# Fitting a nanobody to a clostridial PrcB family protein

How can one binder suit a surface where charged groups, hydroxyls and oily side chains sit side by side? Burying a polar group costs it its water, while filling a hollow helps only if the shape fits. That is the problem posed by this site on a protease complex subunit PrcB family protein from Clostridia.

Target sequence: MKKAMIIALAAILLFPTACSKKEKVDFSSSIPSSNKKENSTVPSQEEEGKKISFETVDREQVPKTLMDRINILKKKRGFIYYKDDSSGYIYIAALMGERPTGGYVISVNNVEEYQDKIKVKVEERLPDKNQMVTMALTQPYTVVRIKSSKANIVVENQNGMKLEEIINDQ

Starting nanobody: DVQLVESGGGVVQPGGSLRLSCVASGYTSGIYEMGWYRQAPGKEREKVAHIFYSGNTDYADSAKGRFTISRDESKNTVYLQMNSLRPEDTAAYYCRAWNWESGRSYWGQGTLVTVSS

Modelled complex:
Amino acid sequence: MKKAMIIALAAILLFPTACSKKEKVDFSSSIPSSNKKENSTVPSQEEEGKKISFETVDREQVPKTLMDRINILKKKRGFIYYKDDSSGYIYIAALMGERPTGGYVISVNNVEEYQDKIKVKVEERLPDKNQMVTMALTQPYTVVRIKSSKANIVVENQNGMKLEEIINDQ
Amino acid sequence: DVQLVESGGGVVQPGGSLRLSCVASGYTSGIYEMGWYRQAPGKEREKVAHIFYSGNTDYADSAKGRFTISRDESKNTVYLQMNSLRPEDTAAYYCRAWNWESGRSYWGQGTLVTVSS
Repeated sequence: MKKAMIIALAAILLFPTACSKKEKVDFSSSIPSSNKKENSTVPSQEEEGKKISFETVDREQVPKTLMDRINILKKKRGFIYYKDDSSGYIYIAALMGERPTGGYVISVNNVEEYQDKIKVKVEERLPDKNQMVTMALTQPYTVVRIKSSKANIVVENQNGMKLEEIINDQ
Repeated sequence: DVQLVESGGGVVQPGGSLRLSCVASGYTSGIYEMGWYRQAPGKEREKVAHIFYSGNTDYADSAKGRFTISRDESKNTVYLQMNSLRPEDTAAYYCRAWNWESGRSYWGQGTLVTVSS
């Protein structure tokens, strides 16, 4: 005799959790997407991040220490950062690496603060098929600044792929 | 060259509302972020709200829950809806556009917002 309990479990599955909140809210007085009454998720991985404010930094206003490293490293894919103790800002440079043409773009569209880390979410965009582009090598990058005391930085693109920290100048 | 023109500033009572507009013209194809900054007398310019190419938005703590940024892409226009205005919101409000290709910001001339009884 099969038990109707299976049907009840299926109904619970119809409340898919979860993290599929579409993340469409930017900031709001209501809690960010994963938020509201989550039905139980593994806490260690899917804990909520709090959206925090950030600014995209004009190239000419990037701190010289960071800009010098960008100019050495921007052919590589990854990220670097610079903590400015005098202002309390952390500057984070996300480097797309060398690309065959113009038209590639990397930009930060969200920053989340967790108990132990900062997660910087970037969008990496390829040229549209109809877009006219320069036929020269490019090294796209973007710099943002944030105020945070967290030491651990993670950078991910829209597909969940990480940009690794570039530790050496090579 | 990007040109930005703000409008919609004015004088309102505390608790009132204003809607600011910023129209972008010229070479707009490289704009990946637009937003609003403000500067009160004797203070540094501060971010209020941004909207990114993706449509994602970001707000300063002072604006959260009261201000809403939105975009009309067909008109190259961003808006700032300001509700529940307070005297400390009194400032010149500036539109900013950030261009990916140049890595530079472009600024409007500012529009004044005064909140006083």

All structures and effects here are predicted, with no input from binding measurements. Residues are numbered sequentially along each chain, without an antibody numbering scheme.

## Round 1: Y53->W

The binder's Y53, in CDR2, rests against target R125. Is Y53->W predicted to give a stronger binder, a weaker binder, or no change?

A weaker binder. No reliable pose emerges, so perhaps the larger ring fits poorly in the starting arrangement.

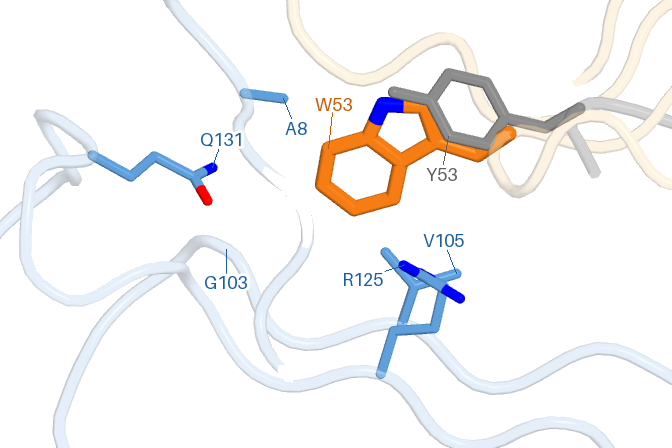
Y53->W near target V105 and R125, with the old side chain gray, the new one orange and target residues blue. Each close-up shows one of several predicted models, with close polar atoms joined by dashes; the text counts only contacts that most of the models share.

## Round 2: Y32->R

In CDR1, Y32 lies against target V105. Which label suits Y32->R: beneficial, detrimental, or neutral?

Detrimental, by prediction, and the binding mode becomes uncertain. Arginine may suit a valine partner poorly, and target R125 nearby could repel it.

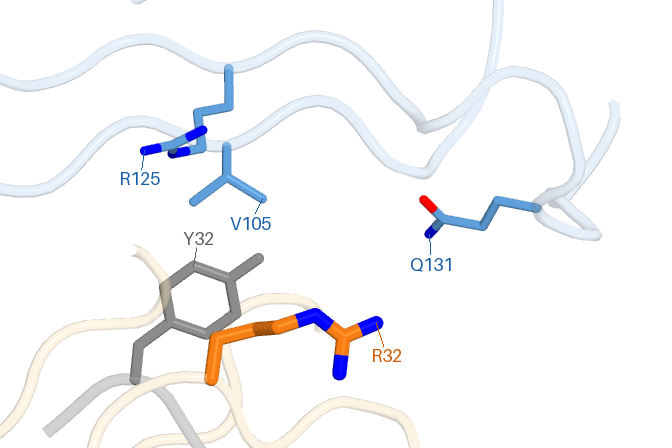
Y32->R with target V105, R125 and Q131.

## Round 3: Y53->W and W100->F

The binder's Y53 contacts target R125, while W100 in CDR3 touches target V105 and hydrogen-bonds through its backbone to R59. What impact does this pair have on binding strength?

Predicted strength increases, making this the running best. In a shifted pose, W53 keeps R125 and hydrogen-bonds to target S107, while F100 keeps V105 but loses the R59 bond. Since W53 alone fares worse, the smaller ring at 100 may allow a pose that accommodates it, though F100 is never tested alone.

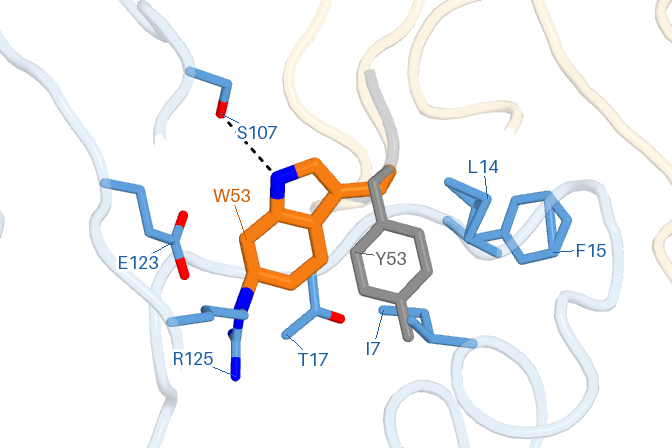
Y53->W with target F15, S107, E123 and R125, the old binder overlaid on the new pose.

## Round 4: R104->I

R104 in CDR3 only grazes target D58. Is R104->I a neutral change for binding?

No, it is predicted to be severely detrimental, leaving no trustworthy pose. So faint a contact cannot explain this; charge attraction or loop shape may be involved.

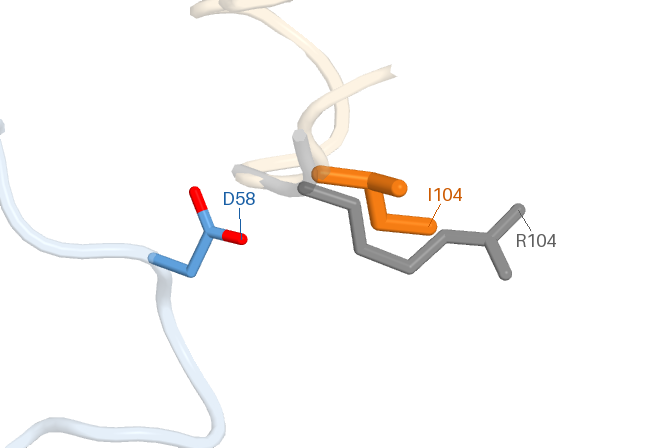
R104->I beside target D58.

## Round 5: H50->Y

H50 in CDR2 has no consistent contact with the target. What would you expect H50->Y to do to binding, if anything?

Probably weaken it greatly, as the model finds no dependable pose. The contacts offer no reason, but tyrosine might crowd the space near target F54 and T56.

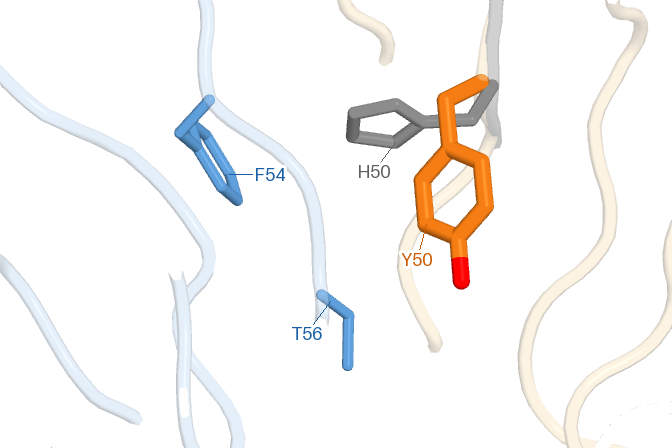
H50->Y with target F54 and T56, the variant overlaid on the earlier pose.

## Round 6: D58->V

The binder's D58, in CDR2, brushes target K51, S53 and F54. Is complex formation favoured or disfavoured by D58->V?

Neither, in the prediction, so the running best stays. V58 meets target V133 and M135 in a different pose, suggesting that the binding mode is not firmly settled.

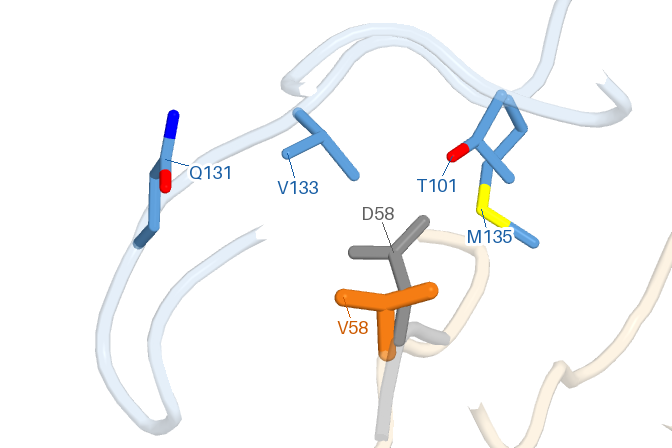
Binder D58->V with target V133 and M135, the old binder overlaid on the new pose.

## Round 7: W98->F

W98 in CDR3 sits against target T56. Does W98->F belong under stronger binder, weaker binder, or no change?

A much stronger predicted binder, and the new running best. F98 keeps T56 as the pose shifts. Binder I31 now reaches target R125, and binder D58 settles against target F54, hydrogen-bonding to its backbone. The smaller ring plausibly lets the surfaces close together.

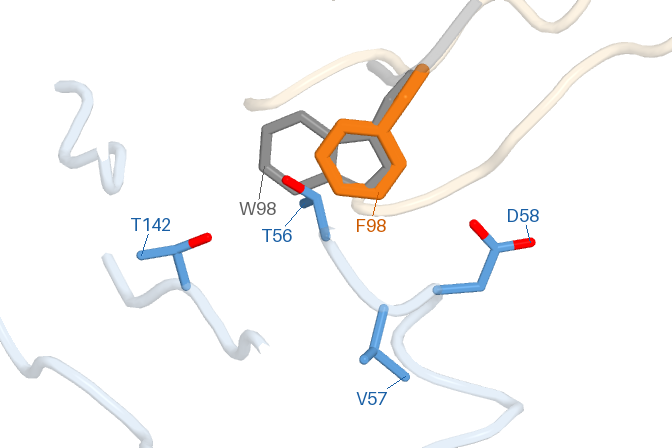
W98->F with target T56, V57, D58 and T142.

## Round 8: F52->H

F52 in CDR2 contacts target F54, V108 and N109. Would you call F52->H beneficial, detrimental, or neutral?

Beneficial in the model, so it joins the running best. H52 keeps N109 and hydrogen-bonds to target S107. As the pose adjusts, binder N56 bonds to target N109 and the T57 backbone to target K51, while the E101 backbone lets go of target R59. A more compact side chain may fit this strand better.

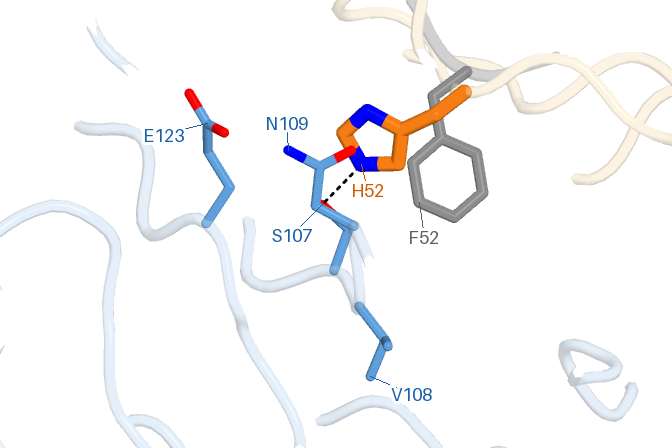
F52->H with target S107, V108 and N109, the old binder overlaid on the new pose.

## Round 9: D58->V and Y59->Q

Binder D58 now forms a salt bridge with target K51 and both touches and hydrogen-bonds to S53 and F54. The backbone of binder Y59 bonds to target S53. How does this pair affect binding strength?

Predicted strength is essentially unaffected, and neither mutation is kept. V58 retains only the packing, while Q59 preserves the backbone bond. New bonds from binder N56 to target K51 and from the E101 backbone to target R59 may compensate.

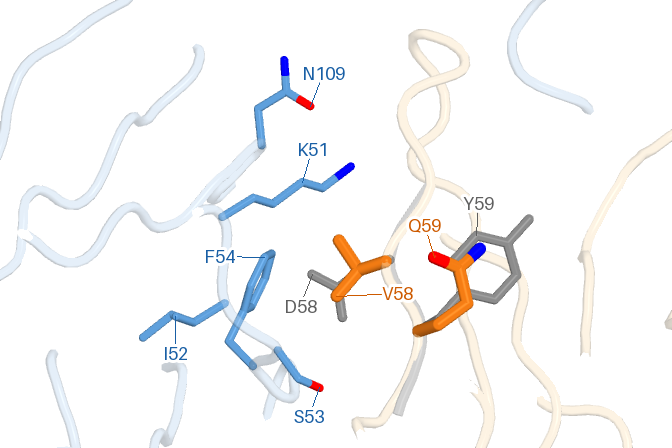
Binder D58->V and Y59->Q with target K51, S53 and F54.

## Round 10: T28->I

T28 in CDR1 makes no lasting target contact. Is T28->I neutral as far as binding goes?

Yes, it is predicted neutral and is left behind. I28 finds no partner either. The pose moves and binder R104 loses a salt bridge with target E60, at little apparent cost.

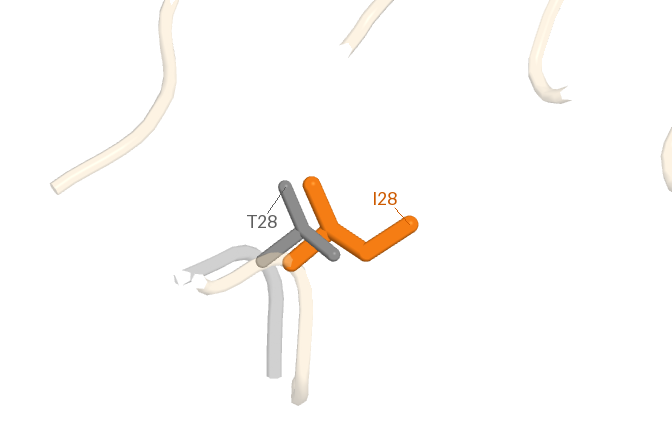
T28->I, the old binder overlaid on the new pose, with no target residue close enough to draw.

## Round 11: Y27->L

Y27 in CDR1 just skims target A4. What should Y27->L do to binding?

Probably nothing, the model suggests, and the running best stands. The pose shifts and L27 has no stable contact, so the A4 touch seems dispensable.

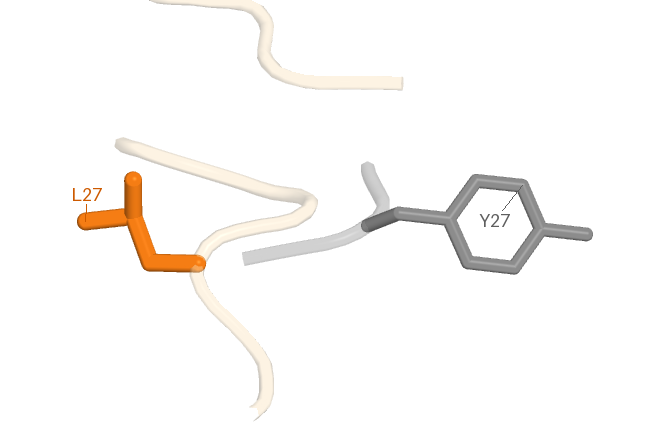
Y27->L, the old binder overlaid on the new pose, with no target residue in range.

## Round 12: N56->S

N56 in CDR2 leans on target N109 and hydrogen-bonds to it. Does N56->S favour or disfavour complex formation?

Neither; predicted formation is about the same, and N56 stays. S56 loses the packing, and the bridge from binder R104 to target E60 goes too. Serine keeps the N109 hydrogen bond, which may be enough.

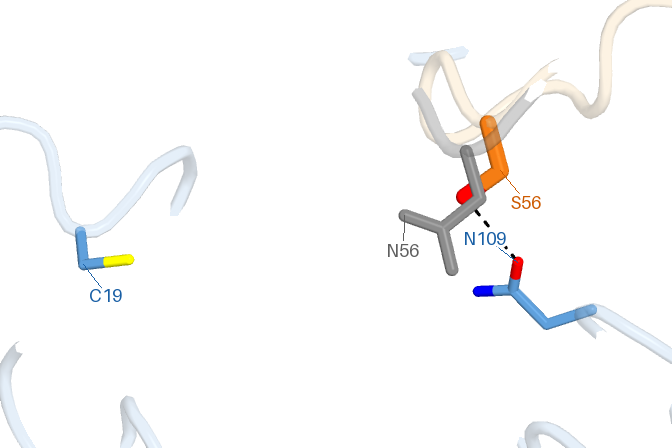
N56->S with target C19 and N109.

## Round 13: H52->I

Binder H52 hydrogen-bonds to target S107 and touches N109. Does H52->I give a stronger binder, a weaker binder, or no change?

No real change is predicted, so H52 remains. I52 keeps N109 but not the S107 bond. Binder K47, N56 and R104 lose polar links, while the E101 backbone regains target R59. Histidine's advantage over phenylalanine may therefore owe more to size than to hydrogen bonding.

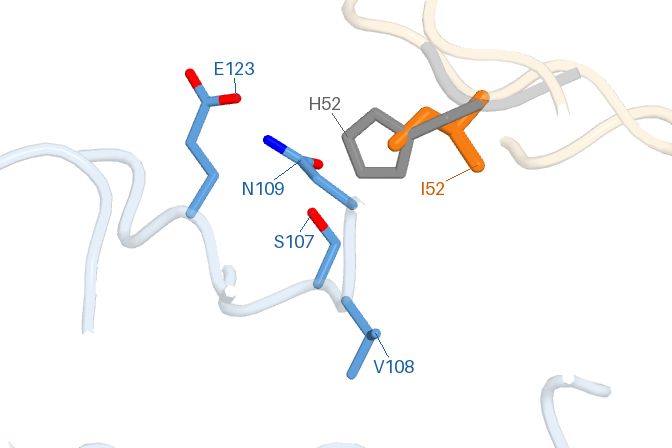
H52->I with target S107, V108, N109 and E123.

## Round 14: Y27->Q and S105->A

Binder Y27 grazes target A4, and S105 in CDR3 hydrogen-bonds to target D58. Is this pair beneficial, detrimental, or neutral?

Neutral by prediction, and not carried forward. Q27 has no regular partner, while A105 bonds to target D58 through its backbone. Binder Y32 gains target V105 and R125, and S54 gains N109, perhaps offsetting I31 leaving R125 and W53 leaving E123 and R125.

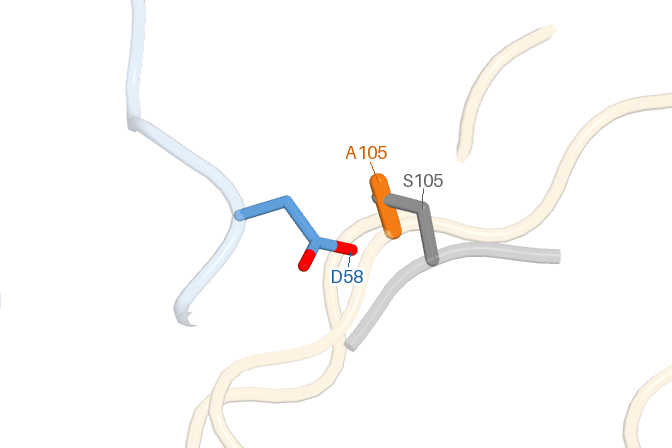
S105->A beside target D58.

## Round 15: G26->E and Y59->L

G26 in CDR1 has no persistent contact, and the backbone of binder Y59 bonds to target S53. What is this pair's impact on binding strength?

Predicted strength hardly moves, so the running best holds. E26 finds no partner and L59 only brushes S53. Binder D58 loses its bond to the target F54 backbone, and R104 its bridge to E60. The contacts do not explain why these losses are tolerated.

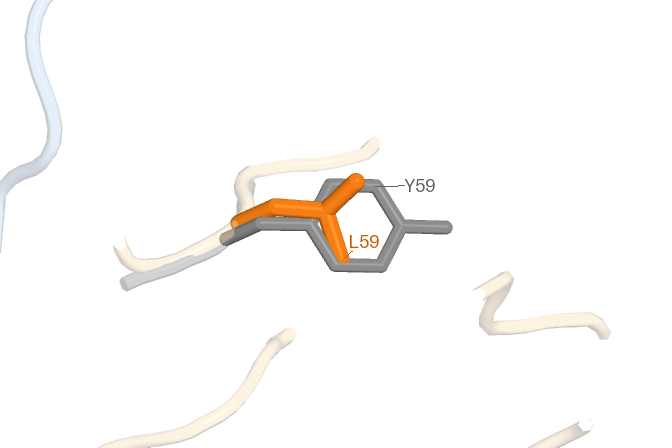
Y59->L, with no target residue close enough to draw.

## The resulting design

The overall best comes from round 8 and carries F52->H, Y53->W, W98->F and W100->F. It is predicted to bind far better than the start, with a confidently modelled interface.

Final nanobody: DVQLVESGGGVVQPGGSLRLSCVASGYTSGIYEMGWYRQAPGKEREKVAHIHWSGNTDYADSAKGRFTISRDESKNTVYLQMNSLRPEDTAAYYCRAFNFESGRSYWGQGTLVTVSS

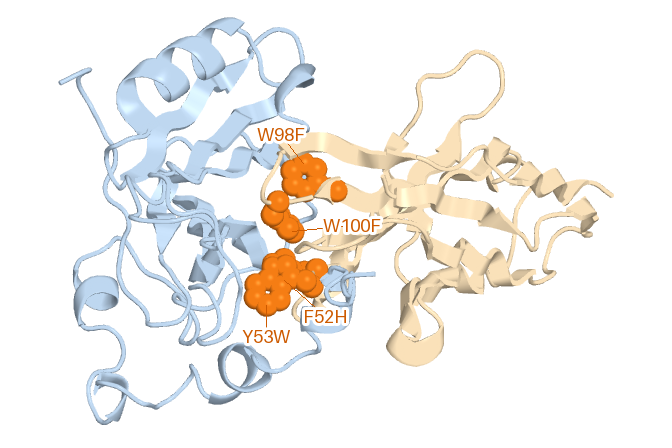
The final complex, target pale blue and binder pale orange, with side chains that differ from the start as orange spheres.

## What does this target want?

The predictions favour well-sized rings. Binder F98, against target T56 and D58, gives the clearest gain. F100 covers target V105 and S107, and W53 meets A8, F15, E123 and R125; these two are supported only as a pair. Beside target N109, binder position 52 suits compact histidine or isoleucine, and position 56 accepts asparagine or serine as a hydrogen-bond partner.

Polar binder residues line the target's loop: K47 and D58 engage S53 and F54, E33 and Y37 bond to T56 and E55, and R96 pairs with target D58. Of these, only binder D58 is varied, and it tolerates valine. Binder positions 26 to 28 appear permissive.

The predictions argue against R32, Y50, I104, and W53 while W100 remains. They also favour keeping H50 and R104, which make little or no contact when mutated but meet target F54 and E60, respectively, in the final model.